# Shaping an antibody against cytidine deaminase

The target is cytidine deaminase from Acidithiobacillaceae: MNTPLIASEISEAVLAQLRKAAEEMLQRAYAPYSHFPVGAALLTGSGRIFQGCNIENAAYPSGLCAEAVAIGQMIATLGSRPIRAAYIACKGHSPAWPCGSCRQRLNEFASPTMWVYTATLAGSPQRMAFSDLLPNSFGAMNLQKGGCQ

The starting antibody Fv, numbered sequentially along each chain, is: VH: EVQLQESGPSLVKPSQTLSLTCSVTGDSITRGLWSWIRKFPGNKLEYMGYINDSGNTNYHPSLKSRISITRDTSKNQYYLQLNSVTTEDTATYYCARTELPYWGQGTSVTVSS VL: DIVLTQSPATLSVTPGDSVSLSCRASQSVYNELHWYQQKSHESPRLLIKYANQLVSGIPSRFSGSGSGTDFTLSINSVETEDFGMYFCQQEFDLPLTFGGGTKLEIK

Structure prediction before any mutation:
């Protein structure tokens, strides 16, 4: 058996709270064009949870993903801080991982050990380290190293 | 300005339950993380646990079997219960909001026969 | 649990001295380290958040530095109201933990 030490890192109780917060946002999502509502919940190191849902736009590039909305709530409430974990909820038959632009947005605040969970309403959550979702990422350190001046 | 005030007994006998109240003014306990922290003799601080804005709790693993944190949003109060106390639970107990922190003044609790 | 070790346990100085207090973590907490002051008969007061961010209303003689496992609180030109206890606290992972404290006292 190769059971990960999930309980020692994020307890089942905290994971259930994240799931509930993300799933509540599915009912509030504005997704009239794709019909694909997404809810997200973000966990801080101290245990605070922020939630968001996708907000689509007729001009698709102007839409906001659930993760971006949840980041906005976190920053507006507490200022900048690392994200310990993210939970993505969706309806349908298979879980959806964050899209590439959402991964880049999460990257700006991801802690080095950040976990990303995804699940459908009926499914068990799947988990992946954020560093596996966005390997070799462009980030703030790239801009600090003198750049291409 | 957010203010927190602890209240409860100053003396509790071993094996009894310690019950403390935190009264909060200047903010609603339905926002933020509302915590209990204790300071032992010798100035060691221990973060005991919290109740969050949704009413969900998280406890230090060493206390999980005997701690309970609850709230009454209509009174803007939250509570600590610590069961089966021993002399090792003698401490100054603080209520506090974390992340954007405000602390109560603390209440001294002695556990002795 | 992430253990925070503060040194020295006691620091005796005269007003006007500049001092540095150390906090070391048993594993990286990145920048999620805060500094508190507690004077006798008062509640703790947040001085520095996220290693180096001075809290509004705190005198500029206080500053914080470090990341990862090694953190420093510096006080330039200690004033008489600065004597008391200083604690570091990590917010990186549950359970949240505090250092053992450094007592800043008059020489």
């Amino acid at each position: 058996m190769n059971t990960p030490l999930i309980a020692s890192e994020i307890s089942e109780a905290v994971l259930a709270q994240l799931r509930k917060a993300a799933e509540e946002m599915l009912q509030r999502a504005y997704a009239p064009y794709s019909h694909f509502p997404v809810g997200a919940a973000l966990l801080t190191g101290s245990g605070r949870i922020f939630q968001g849902c996708n907000i689509e736009n007729a001009a698709y590039p102007s839409g906001l993903c659930a993760e971006a909305v949840a980041i906005g709530q976190m920053i507006a409430t507490l200022g900048s801080r690392p994200i310990r974990a993210a939970y993505i909820a969706c309806k349908g038959h298979s879980p959806a991982w964050p899209c590439g632009s959402c991964r880049q947005r999460l990257n700006e605040f991801a802690s080095p050990t950040m976990w990303v969970y995804t699940a459908t309403l009926a499914g068990s959550p799947q988990r992946m380290a954020f560093s596996d979702l966005l390997p070799n990422s462009f980030g703030a350190m790239n801009l600090q190293k003198g750049g291409c001046q | 300005e957010v203010q927190l005030q602890e209240s409860g007994p100053s003396l509790v006998k071993p094996s009894q339950t310690l019950s403390l109240t935190c009264s909060v003014t200047g903010d609603s306990i339905t926002r933020g993380l509302w915590s209990w922290i204790r300071k032992f003799p010798g100035n060691k601080l221990e973060y005991m646990g919290y109740i969050n804005d949704s009413g969900n709790t998280n406890y230090h693993p060493s206390l999980k079997s005997r701690i309970s944190i609850t709230r009454d949003t209509s009174k803007n109060q939250y509570y600590l219960q610590l069961n089966s106390v021993t002399t090792e639970d003698t401490a100054t107990y603080y209520c506090a909001r974390t992340e954007l922190p405000y602390w109560g003044q603390g209440t001294s609790v002695t556990v002795s026969s | 649990d992430i253990v925070l070790t503060q040194s020295p346990a006691t620091l005796s100085v005269t007003p006007g001295d500049s001092v540095s207090l150390s906090c070391r973590a048993s594993q990286s907490v990145y920048n999620e380290l805060h500094w508190y002051q507690q004077k006798s008969h008062e509640s703790p007061r947040l001085l520095i958040k996220y290693a180096n961010q001075l809290v509004s209303g705190i005198p500029s003689r206080f500053s914080g530095s470090g990341s990862g496992t090694d953190f420093t609180l510096s006080i330039n030109s200690v004033e008489t109201e600065d004597f008391g206890m200083y604690f570091c606290q990590q917010e990186f992972d549950l359970p949240l933990t505090f250092g053992g404290g450094t007592k800043l006292e008059i020489k």

All structures and outcomes here are computed predictions, and none has been measured.

## CDR-H2 and CDR-L3

Step 1. What do heavy-chain N56S and light-chain F92T do?

Prediction: The calculation favors the pair, which becomes the working design. S56 rests on target Q17, as asparagine did. F92 only grazed the target, whereas T92 makes a backbone hydrogen bond to target R84. That bond may help, but neither change is tested alone.

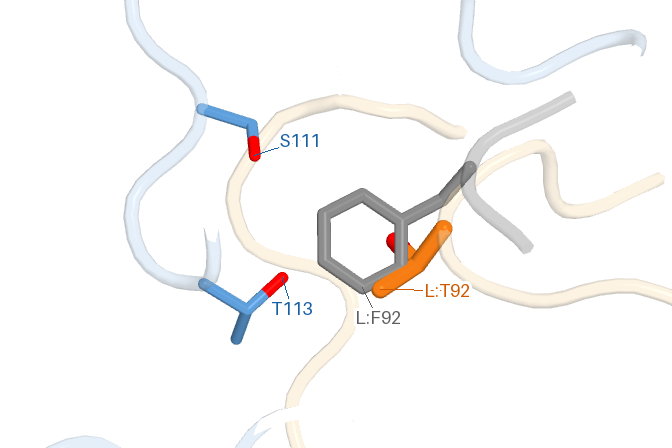
Light-chain F92T near target S111 and T113, with the old side chain gray, the new one orange and the target blue. Dashes in these pictures mark polar contacts in a single prediction; the discussion ignores those that don't recur across predictions.

Step 2. What about heavy-chain D53E, S56D and N58D with light-chain E91H?

Prediction: This set scores above the working design and is kept. E53 preserves a salt bridge to target R48, and D56 adds one to target K20. D58, formerly a marginal contact, hydrogen-bonds to target S11 and packs against V14. H91 gives up glutamate's packing and binds target S46 backbone to backbone. Acids plausibly suit this basic patch, though the credit is shared.

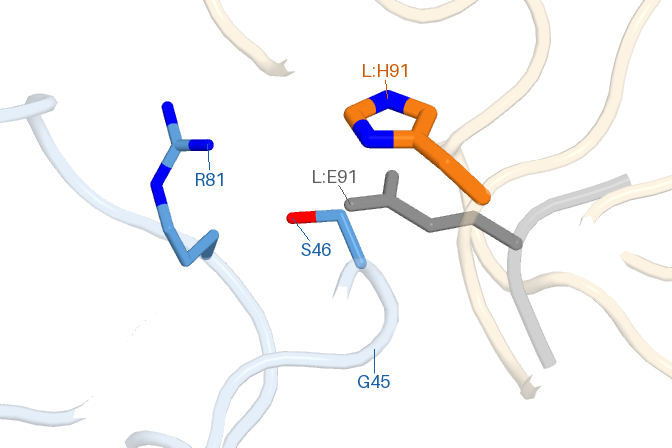
Light-chain E91H beside target G45, S46 and R81.

## Around target S46, R48 and P82

Step 3. How does heavy-chain L33F fare?

Prediction: It is strongly disfavored, and no reliable complex emerges. L33 in CDR-H1 lies against G47 and R48 on a target strand, where a rigid ring probably lacks room.

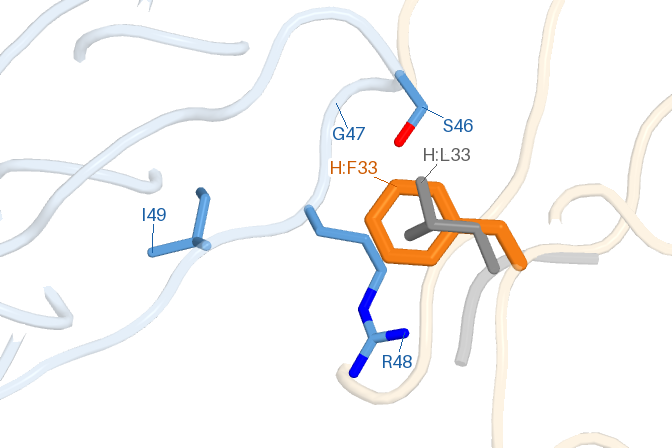
Heavy-chain L33F beside target S46 through I49.

Step 4. What follows from heavy-chain Y50F, T98A and E99Q with light-chain D93I?

Prediction: The variant scores far below the working design, with no dependable pose. T98 hardly reaches the target. However, Y50F removes the hydroxyl suited to bonding with target Q17, E99Q neutralizes a hydrogen-bond partner of target T44 and S46, and D93I removes the acid paired with target R84. Any of these losses could matter.

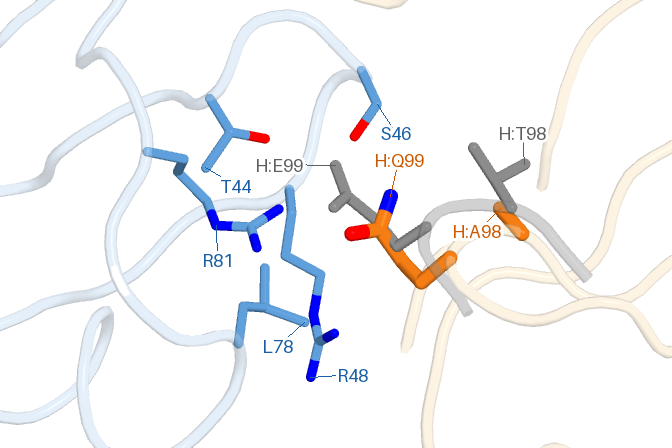
Heavy-chain E99Q and T98A, overlaid on the earlier pose near target T44, S46 and R48.

Step 5. And heavy-chain L33Y and E99L with light-chain E32F?

Prediction: Binding is predicted to be much weaker, and the placement is uncertain. Position 33 again receives a ring, L99 cannot supply glutamate's side-chain hydrogen bonds, and F32 puts bulk where E32 meets target P82. Step 3 suggests the ring at 33 could be enough.

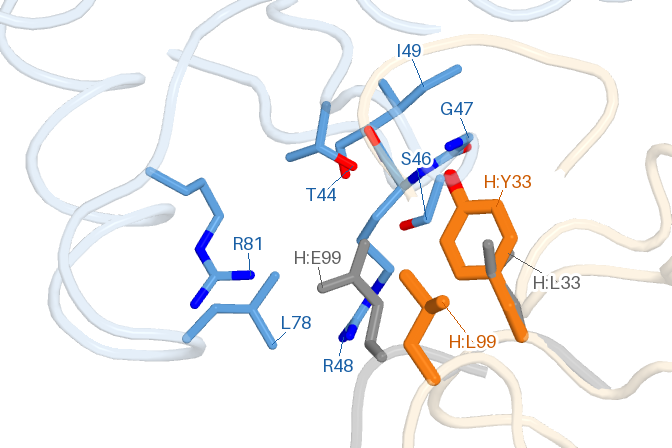
Heavy-chain E99L and L33Y, overlaid on the earlier pose near target S46, G47 and R48.

Step 6. What happens with light-chain T92I and L96Y?

Prediction: The calculation strongly disfavors them and finds no convincing pose. T92 only brushes target G45 and R84, while L96 packs against target S46. Tyrosine may crowd that loop, but the two effects cannot be separated.

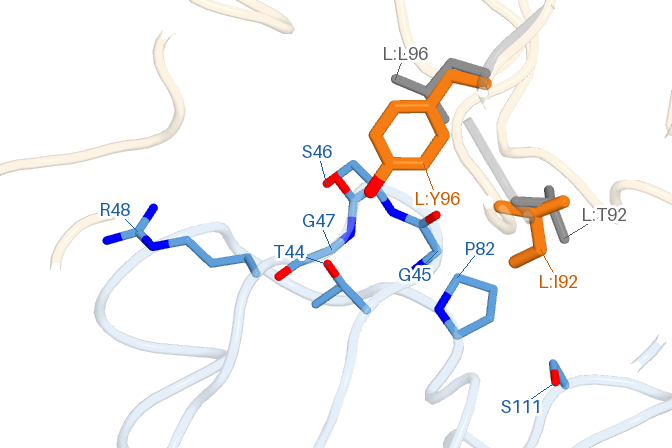
Light-chain L96Y and T92I, overlaid on the earlier pose near target G45, S46 and P82.

Step 7. What does light-chain E32P do?

Prediction: It scores far lower, leaving the binding mode unresolved. E32 in CDR-L1 leans on target P82, next to the basic R81. Proline removes the charge and a backbone NH, and may distort the antibody loop.

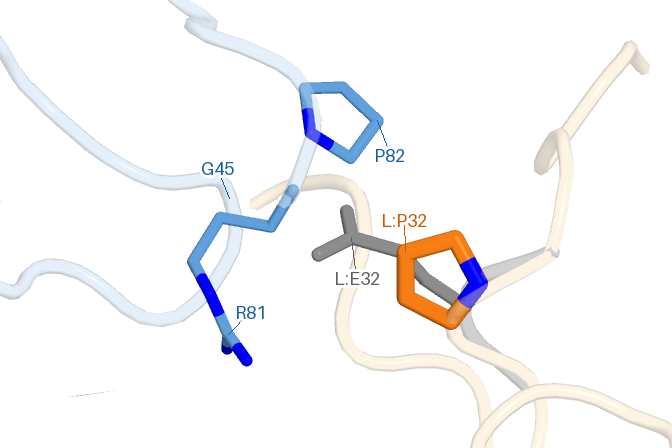
Light-chain E32P, overlaid on the earlier pose near target G45, R81 and P82.

## The light-chain loops

Step 8. How does light-chain T92M compare?

Prediction: It is predicted to bind more tightly and is carried forward. Threonine made little contact, whereas methionine's long, flexible chain reaches target P82, a suitable nonpolar partner. Light-chain E32 also gains a salt bridge to target R81. Both contacts may contribute.

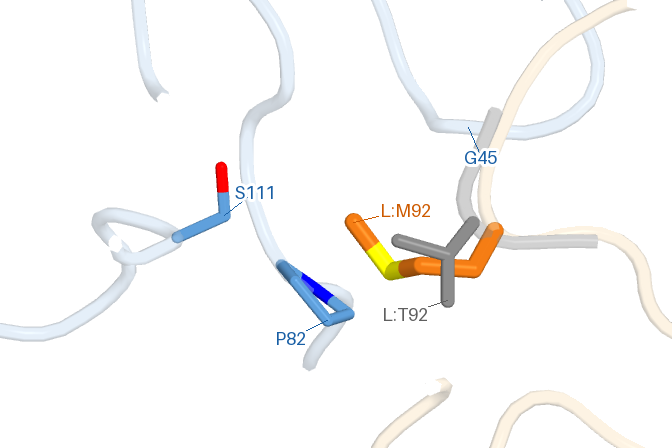
Light-chain T92M near target G45, P82 and S111.

Step 9. What about light-chain D93L?

Prediction: This change is strongly disfavored. Leucine still packs against target R84 but loses aspartate's salt bridge to it and the hydrogen bond to target S8. Light-chain M92 also leaves target P82. Packing alone seems insufficient at position 93.

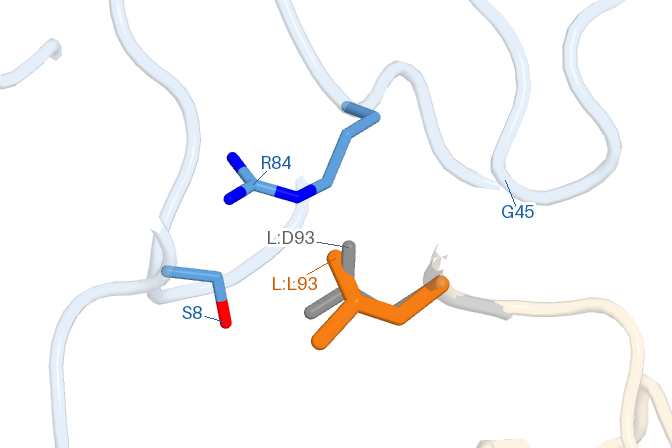
Light-chain D93L near target S8, G45 and R84.

Step 10. And light-chain D93Y?

Prediction: It scores about level, so the working design keeps D93. Tyrosine loses the same two polar contacts, but packs against target A7 and R84 and hydrogen-bonds to T113. A broad ring with a polar tip apparently compensates for the missing charge.

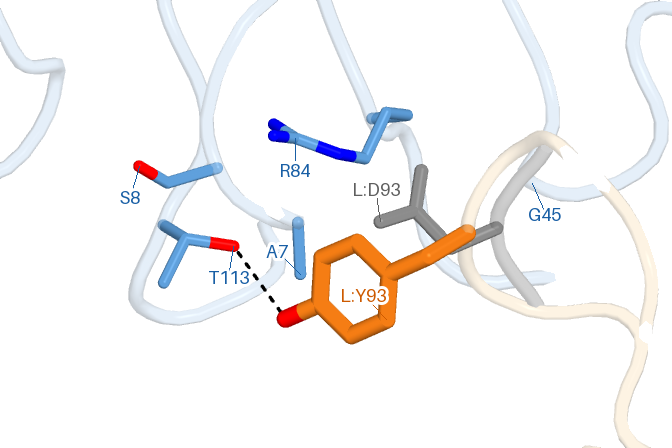
Light-chain D93Y near target A7, R84 and T113.

Step 11. What if light-chain Y30L accompanies D93Y?

Prediction: The pair is favored, and both changes stay. L30 touches target P82, S111 and P112, just as tyrosine did. Y93 repeats its contacts from step 10 and also packs against target S8. Since D93Y alone was neutral, the gain points to Y30L or the combination, though L30's own contacts do not explain it.

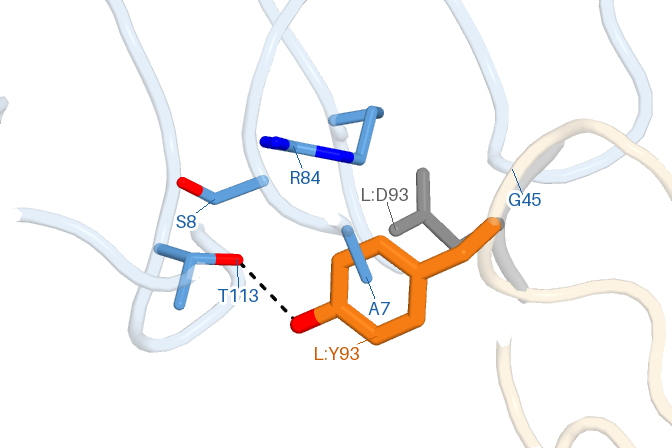
Light-chain D93Y near target A7, S8, R84 and T113.

Step 12. What does light-chain H91E do?

Prediction: The calculation barely distinguishes the two, and H91 remains. Glutamate trades the backbone hydrogen bond with target S46 for packing against the same residue, suggesting some freedom here.

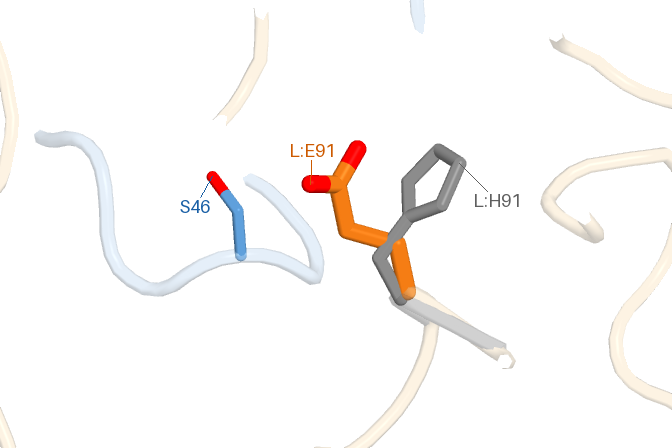
Light-chain H91E beside target S46.

## The heavy-chain loops and their light-chain neighbors

Step 13. How do heavy-chain Y50T and T98S fare?

Prediction: They score far below the working design. Y50 packs against and hydrogen-bonds to Q17 on a target helix, while T98 skims target S46. Neither replacement holds a stable contact, and heavy-chain D58 loses target S11 and V14. Tyrosine's lost reach is the likelier cause, though it is not isolated.

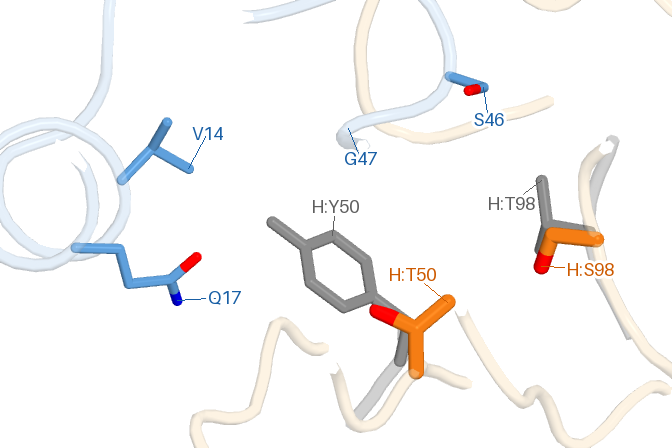
Heavy-chain Y50T and T98S near target V14, Q17 and S46.

Step 14. What comes of heavy-chain E99D with light-chain Q27A and H91L?

Prediction: Tighter binding is predicted, and this becomes the working design. The shorter D99 retains the hydrogen bond to target S46, the salt bridge to R48 and contact with L78. L91 keeps the backbone bond to target S46 and adds packing there, as does light-chain L96. A27 largely withdraws from target L5. A snugger fit around S46 may explain the joint gain.

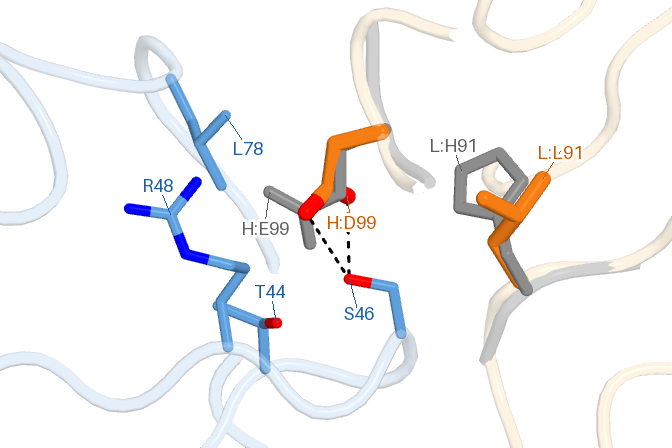
Heavy-chain E99D and light-chain H91L near target S46, R48 and L78.

Step 15. What about heavy-chain D58H with light-chain L91E and Y93D?

Prediction: The calculation strongly disfavors this set. H58 keeps target V14 but loses the bond to S11. E91 hydrogen-bonds to target S46, and D93 regains the R84 salt bridge while giving up target A7, S8 and T113. Heavy-chain D99 also loses target S46 and L78. Both light-chain acids were tolerated earlier, which casts suspicion on H58 without proving it responsible.

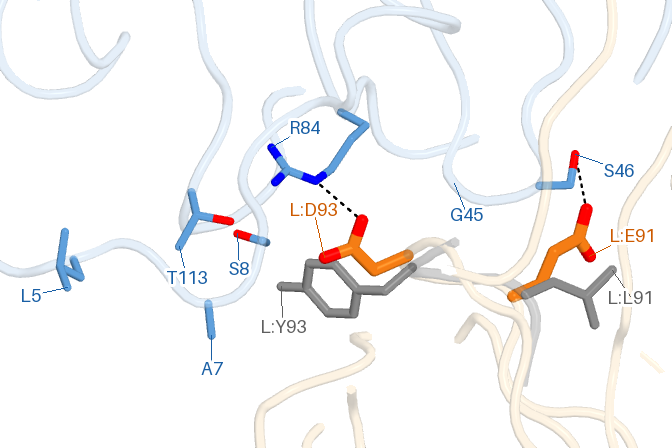
Light-chain Y93D and L91E near target A7, S46 and R84.

Step 16. What follows from heavy-chain E53N and D56S with light-chain Y93N?

Prediction: Binding is expected to be far weaker, so the working design stands. The heavy-chain changes remove salt bridges to target R48 and K20. N93 hydrogen-bonds to target S8 and R84 but lacks the ring's packing. The lost charges and lost packing could both contribute.

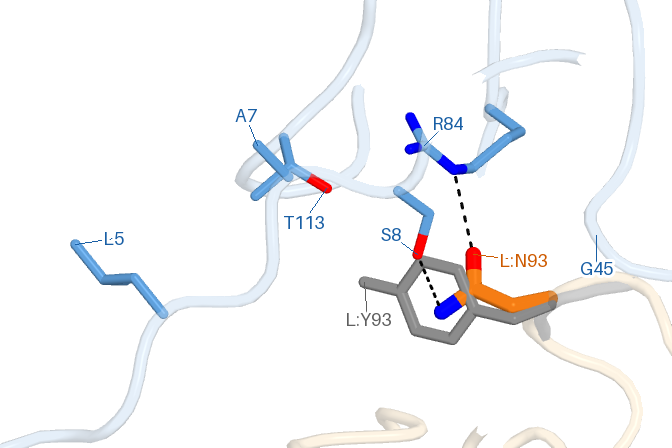
Light-chain Y93N near target A7, S8, R84 and T113.

## What this target wants

The best design comes from step 14 and scores far above the start, with a confidently predicted interface: VH: EVQLQESGPSLVKPSQTLSLTCSVTGDSITRGLWSWIRKFPGNKLEYMGYINESGDTDYHPSLKSRISITRDTSKNQYYLQLNSVTTEDTATYYCARTDLPYWGQGTSVTVSS VL: DIVLTQSPATLSVTPGDSVSLSCRASASVLNELHWYQQKSHESPRLLIKYANQLVSGIPSRFSGSGSGTDFTLSINSVETEDFGMYFCQQLMYLPLTFGGGTKLEIK

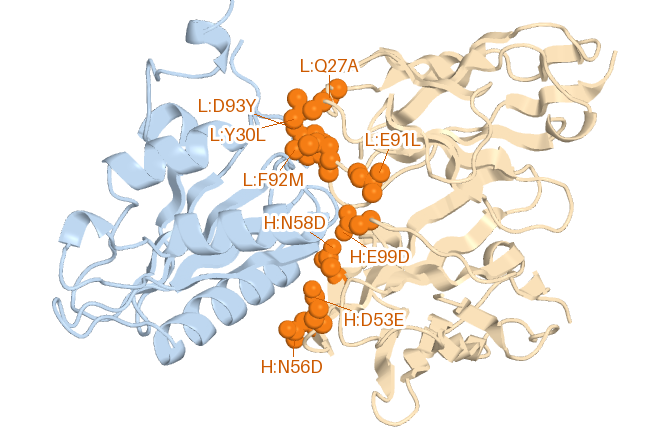
The whole final complex, with the target pale blue, the antibody pale orange and side chains that differ from the start as orange spheres.

On the heavy chain, the predictions favor acids at 53 and 99 facing target R48, at 56 facing K20, and at 58 bonding to S11. They also favor tyrosine at 50 for target Q17 and leucine at 33 against target G47 and R48. Apart from position 33, this evidence comes from grouped changes.

On the light chain, they favor E32 beside target R81, with flexible nonpolar L30 and M92 against target P82. Leucines at 91 and 96 cover target S46, although 91 accepts other side chains. Position 93, facing target R84, does well with aspartate or with a tyrosine that both packs and hydrogen-bonds.

The predictions argue against aromatic rings at heavy-chain 33, proline at light-chain 32, a purely aliphatic residue at light-chain 93, and combinations that strip acids from the target's basic residues.